# Mutating a nanobody against an AraC effector-binding domain

A tryptophan on a methionine-bearing helix is the landmark of this site on a bacterial AraC effector-binding domain-containing protein. Glutamates lie nearby, along with loops carrying an asparagine and an arginine.

Target sequence: MGENRMVSIRIERKEAFNVIGAKTWIPGTDNNAFGEFWKRCHQEGDIEKIKKFNTMKKSSQTKSAILGLSCTEKDPSVRSFYFYIAVETDEISNQGEYEVYRVKPYEWAIFTCDGHDINALMECEMHAWAEWLPNNSLYEHDNGPELEVYFDENKIEYWLPIRRKEQ

Starting nanobody: QVQLVESGGGLVQAGGSLRLSCAASGFTIIIFDSHWYRQAPGKEREWVAAIPARSDVTHYADSVKGRFTISRDNAKNTVYLQMNSLKPEDTAVYYCNVQHGKFSPGYFDYWGQGTQVTVSA

Both chains are numbered sequentially, with no antibody numbering scheme. The structures and the direction of every binding change were computed, and none was checked by measurement.

In the starting model, the nanobody's CDR1 lay against target M122, M126 and W129, while CDR2 and CDR3 both reached target E146. Each trial mutated the best design so far, called the template, and was compared with it.

## Trial 1: G to W at position 26, I to H at position 31

In CDR1, G26 only grazed target M1, whereas I31 rested against target M122, E125, M126 and W129. The variant was expected to be a weaker binder and was dropped. It could not be placed confidently on the target. Polar histidine may suit that largely hydrophobic patch poorly, though the added tryptophan could also be responsible.

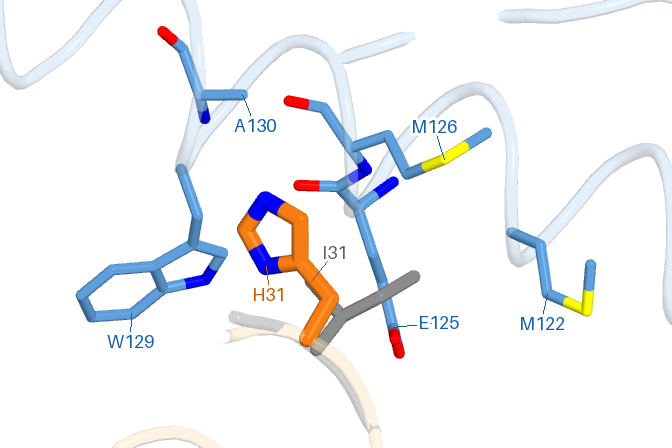
I to H at position 31, overlaid on the template's pose near target M122, E125, M126 and W129, with the old side chain gray, the new one orange and target residues blue. In every panel, a dashed line is a polar contact in that particular model; a bond that most other predictions lack is treated as absent in the text.

## Trial 2: V to I at position 57, G to P at position 101

V57 in CDR2 leaned on target S77, and G101 in CDR3 brushed target N31, F34 and R79. The pair was computed to be favorable and became the template.

The pose shifted. I57 hardly met target S77, but P101 settled against target R79. Binder K102 traded its salt bridge with target E146 for one with E148 and hydrogen-bonded to target S70. Proline may have stiffened CDR3 in a useful shape, although neither mutation was tested alone.

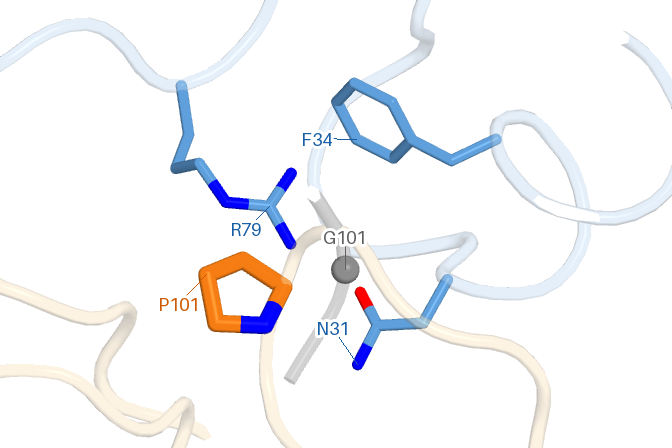
G to P at position 101, with target N31, F34 and R79.

## Trial 3: H to S at position 100, S to N at position 104

In CDR3, H100 lay against target M122 and hydrogen-bonded to E125, while S104 skimmed target N31 and G35. By the model, this variant was far less likely to bind, and the template stayed. No reliable pose emerged. Serine is probably too short to replace histidine's combined packing and hydrogen bonding, but the asparagine may have contributed.

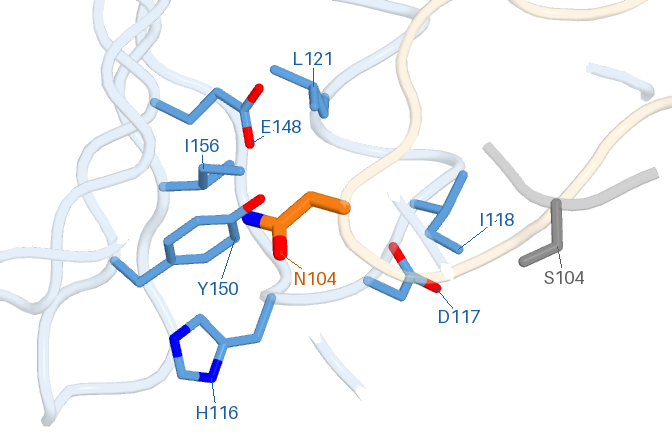
S to N at position 104, overlaid on the template's pose near target I118, L121 and E148.

## Trial 4: F to W at position 27, F to P at position 103

F27 in CDR1 scarcely reached target M126, and F103 in CDR3 covered target I118 and L121. The mutations were expected to reduce affinity and were discarded. The variant's placement was uncertain. Proline would remove an aromatic ring from that aliphatic patch and constrain the backbone, a plausible cost that cannot be separated from the tryptophan's effect.

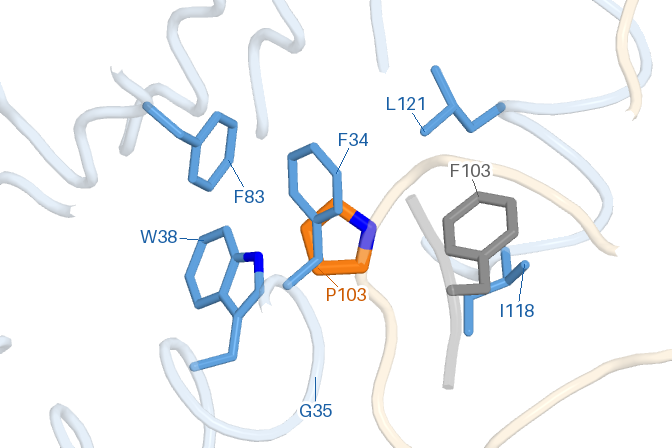
F to P at position 103, overlaid on the template's pose near target F34, W38, I118 and L121.

## Trial 5: I to F at position 31

I31 sat among target M122, E125, M126 and W129. This single mutation was computed to be strongly unfavorable and was rejected. The model found no convincing pose. Since phenylalanine is also hydrophobic, shape probably matters here: a rigid ring may not fit where branched isoleucine did.

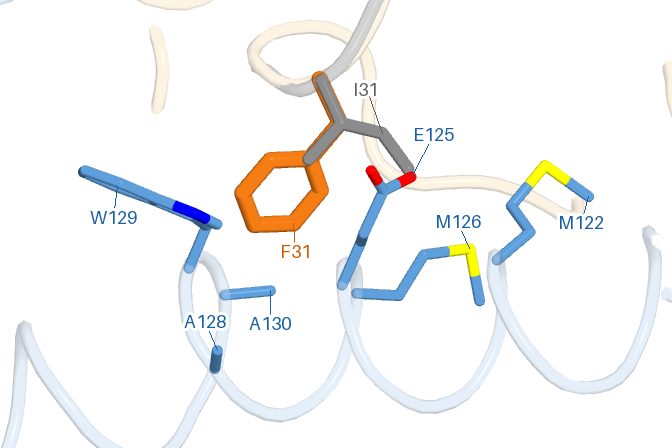
I to F at position 31, overlaid on the template's pose near target M122, E125, M126 and W129.

## Trial 6: T to A at position 28

T28 in CDR1 touched target M126 and A130. The alanine variant was expected to be a stronger binder and became the template. A28 kept the contact with target M126 and gave up A130. Removing a branched side chain may have let CDR1 sit more comfortably, but the contacts do not explain the gain.

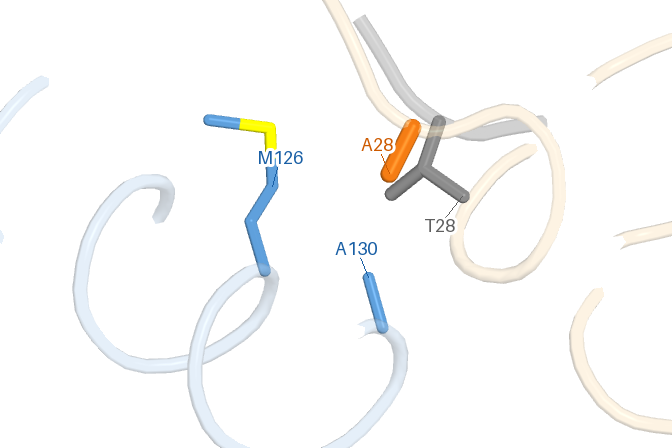
T to A at position 28, with target M126 and A130.

## Trial 7: R to W at position 54

R54 in CDR2 lay along target W129, formed a salt bridge with E146 and hydrogen-bonded to Y158. Tryptophan was expected to reduce affinity sharply and was not kept. No dependable pose was found. This position probably needs a flexible chain that can pass the target's tryptophan and deliver a positive charge to the glutamate.

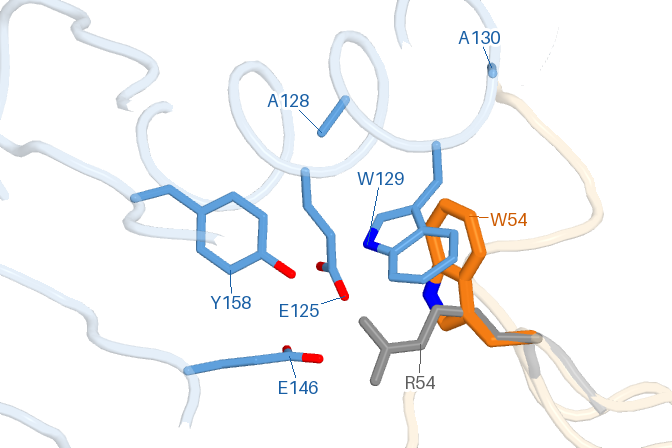
R to W at position 54, overlaid on the template's pose near target E125, W129, E146 and Y158.

## Trial 8: P to L at position 52, P to D at position 105

P52 in CDR2 made glancing contact with target R79, and P105 in CDR3 rested on target N32. By the model, the variant was more likely to bind, and it became the template.

L52 remained marginal, and D105 held no lasting target contact. Elsewhere, binder R54 added a salt bridge with target E125, and binder S104 hydrogen-bonded to the backbone of target N31. Releasing one or both prolines may have helped neighboring residues into position.

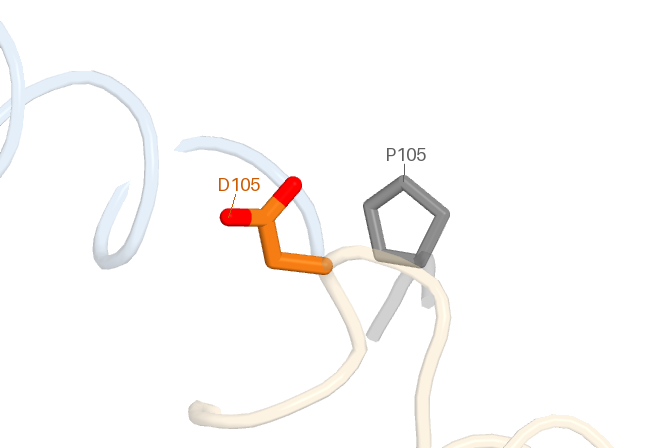
P to D at position 105, with the old binder overlaid on the new pose and no target residue near enough to draw.

## Trial 9: R to K at position 54, F to G at position 108

R54 engaged target E125, W129, E146 and Y158, while F108 in CDR3 lay against target I118 and M122. The pair was computed to be about neutral, so the template stayed.

K54 reproduced arginine's contacts, supporting the idea that a long, positive side chain is what counts. G108 lost touch with the target, and binder F32 left target M122. That packing may be dispensable, unless the lysine or other rearrangements compensated.

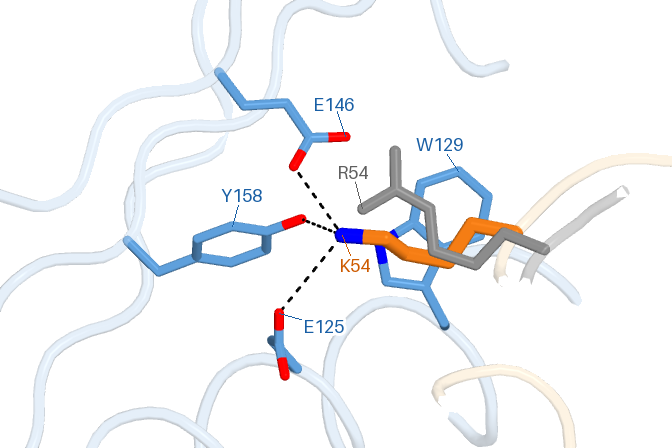
R to K at position 54, with target E125, W129, E146 and Y158.

## Trial 10: A to L at position 53, K to D at position 102

A53 in CDR2 grazed target R79. K102 in CDR3 lay against target F34, hydrogen-bonded to S70 and paired with E148. The variant was expected to be a much weaker binder and was dropped.

L53 stayed peripheral. D102 instead contacted target N31, N32 and G35, and binder F103 came off target L121. Charge reversal near the target's glutamates is the likelier cause, though it was not isolated.

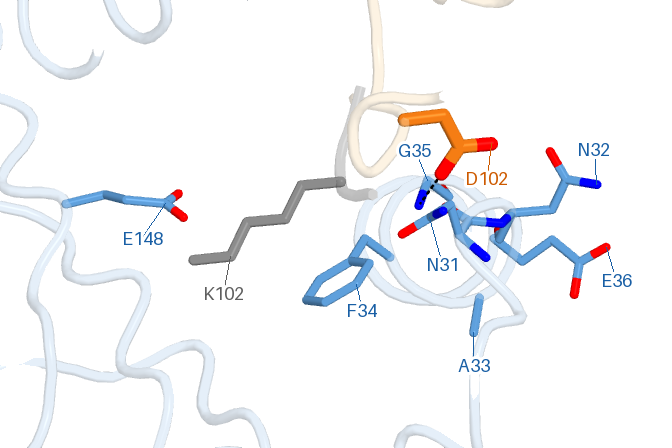
K to D at position 102, with target N31, N32, F34, G35 and E148.

## Trial 11: Y to D at position 107

Y107 in CDR3 had no persistent target contact. The mutation was expected to leave affinity essentially unchanged and was not adopted. D107 also stayed clear of the target, which probably explains the tolerance. Some contacts moved elsewhere, including loss of the salt bridge from binder R54 to target E125.

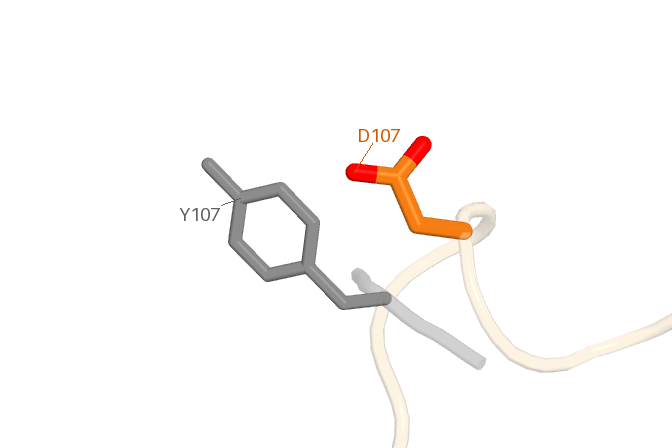
Y to D at position 107, with no target residue near enough to draw.

## Trial 12: Q to T at position 99, P to Y at position 101

In CDR3, Q99 hydrogen-bonded to target N31, and P101 rested against target R79. By the model, the variant was about as likely to bind as the template, which was retained.

The pose shifted, and T99 made no stable contact. Y101 spread across target F34, R79 and F81 and hydrogen-bonded to R79, while binder K102 left target S70 and E148 for E146. Gains and losses may have cancelled.

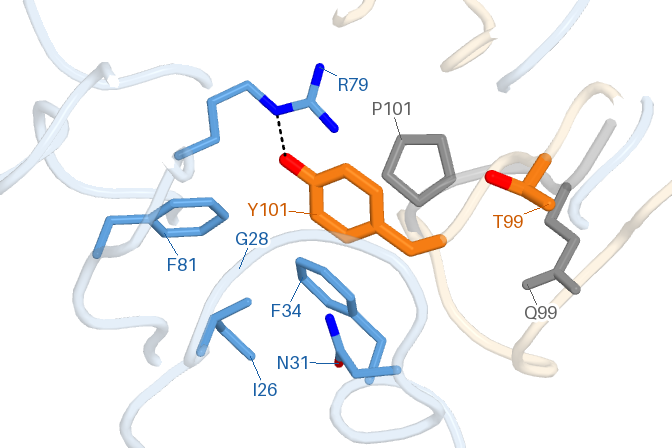
P to Y at position 101 and Q to T at position 99, with target N31, F34, R79 and F81.

## Trial 13: P to S at position 101, S to G at position 104

P101 touched target R79, and S104 hydrogen-bonded to target N32 and the backbone of N31. The combination was computed to be highly unfavorable and was rejected.

S101 turned to target N31, and G104 only brushed target G35 and W38. Binder F103 lost target I118 and L121. Removing a proline while adding a glycine may have left CDR3 too loose to hold its arrangement.

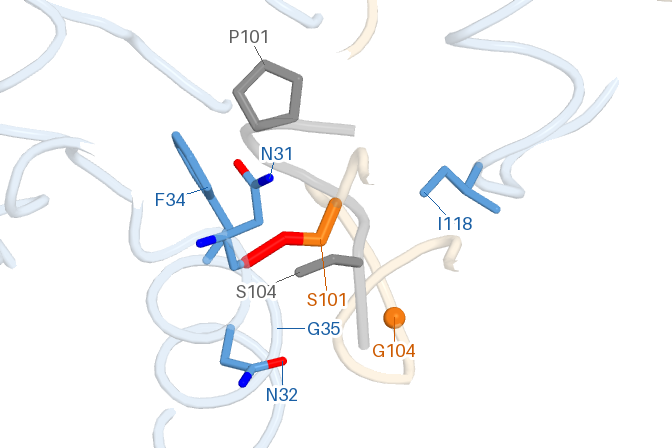
P to S at position 101 and S to G at position 104, with the old binder overlaid on the new pose near target N31, N32 and G35.

## Trial 14: D to V at position 33

D33 in CDR1 formed a salt bridge with target R79 and a hydrogen bond with target N31. Valine was expected to reduce affinity greatly, so the template stood. V33 held no steady contact. The salt bridge was probably the main loss, since the hydrogen bond had also vanished in trials 9, 11 and 12 with little predicted effect.

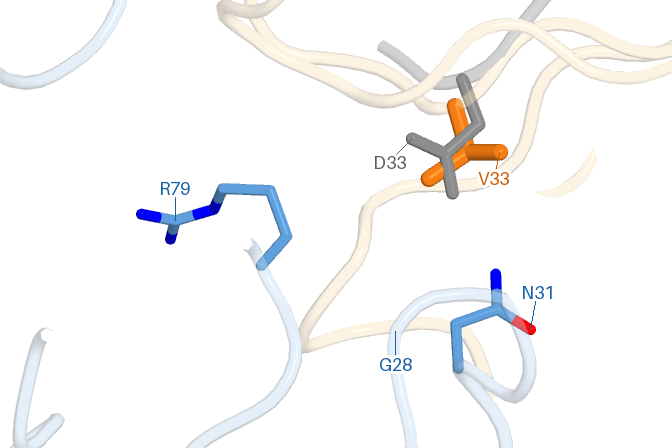
D to V at position 33, with target G28, N31 and R79.

## Trial 15: L to N at position 52, S to Q at position 104

L52 lay at the fringe of target R79, while S104 hydrogen-bonded to target N31 and N32. The model made this variant much less likely to bind, and it was discarded.

N52 remained at the fringe. Q104 touched target N31 without serine's hydrogen bonds, perhaps being too long to make them. Every replacement of S104 had fared badly, but always alongside another mutation.

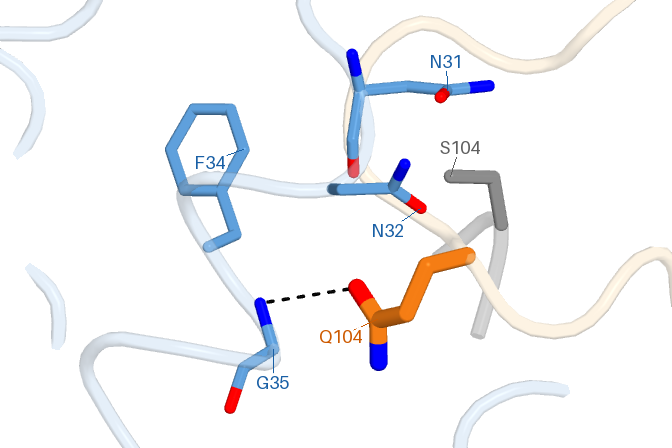
S to Q at position 104, with target N31, N32, F34 and G35.

## Trial 16: A to N at position 28

A28 touched target M126. Asparagine was computed to make little difference and was not carried forward. N28 reached both target M126 and A130, as threonine had. Contact with A130 therefore seems neither helpful nor harmful in itself, and the position tolerated a polar side chain.

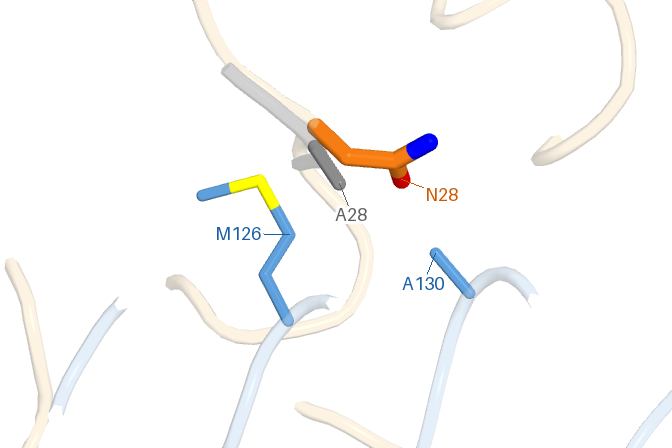
A to N at position 28, with target M126 and A130.

## Trial 17: I to V at position 31, H to R at position 100

I31 nestled among target M122, E125, M126 and W129, and H100 contacted target M122 and E125. The variant was expected to be a far weaker binder and was dropped. Its pose could not be established. Valine may underfill the patch, and arginine may be too long despite a charge that suits glutamate; either could account for the result.

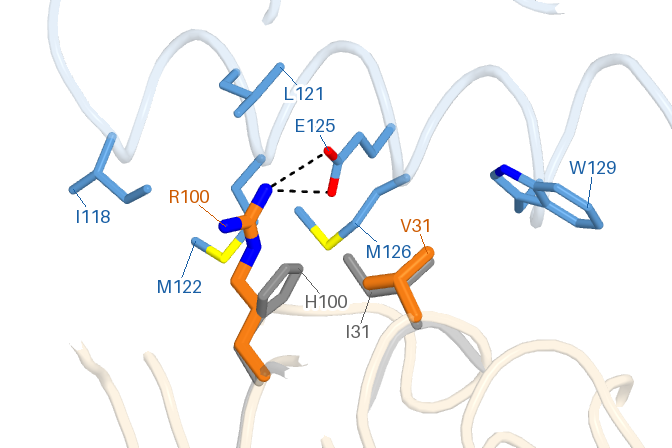
I to V at position 31 and H to R at position 100, overlaid on the template's pose near target M122, E125, M126 and W129.

## The resulting design

The best design came from trial 8. It carried T to A at position 28, P to L at 52, V to I at 57, G to P at 101 and P to D at 105. It was expected to be a much stronger binder than the starting nanobody, with moderate confidence in the modelled interface.

Final nanobody: QVQLVESGGGLVQAGGSLRLSCAASGFAIIIFDSHWYRQAPGKEREWVAAILARSDITHYADSVKGRFTISRDNAKNTVYLQMNSLKPEDTAVYYCNVQHPKFSDGYFDYWGQGTQVTVSA

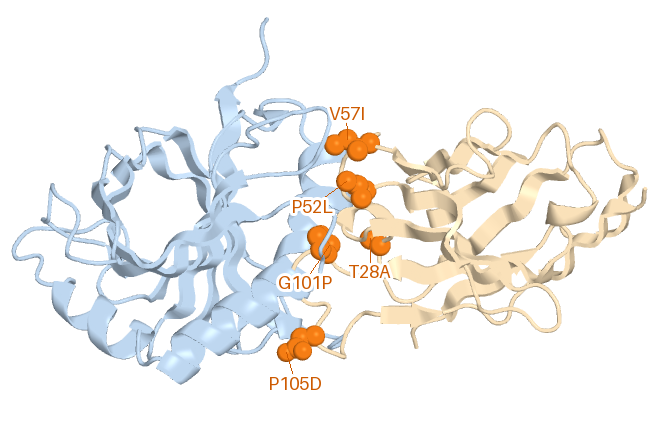
The whole final complex, with the target pale blue, the binder pale orange and side chains that differ from the start as orange spheres.

## What this target wants from a binder

The predictions favored isoleucine at binder position 31 against the target's M122, M126 and W129, a long positive side chain at 54 reaching target E146, and aspartate at 33 opposite target R79. Single mutations supported each of these.

Paired mutations suggested, less firmly, keeping the binder's H100 beside target M122 and E125, K102 near target E148, F103 on target I118 and L121, and small, polar S104 beside target N31 and N32. Binder position 101 accommodated proline or tyrosine against target R79. Position 28 did better with alanine than threonine and accepted asparagine, while 107 and perhaps 108 were permissive.

The predictions argued against rings at binder positions 31 and 54, removing the charge at 33, reversing it at 102, and loosening the middle of CDR3.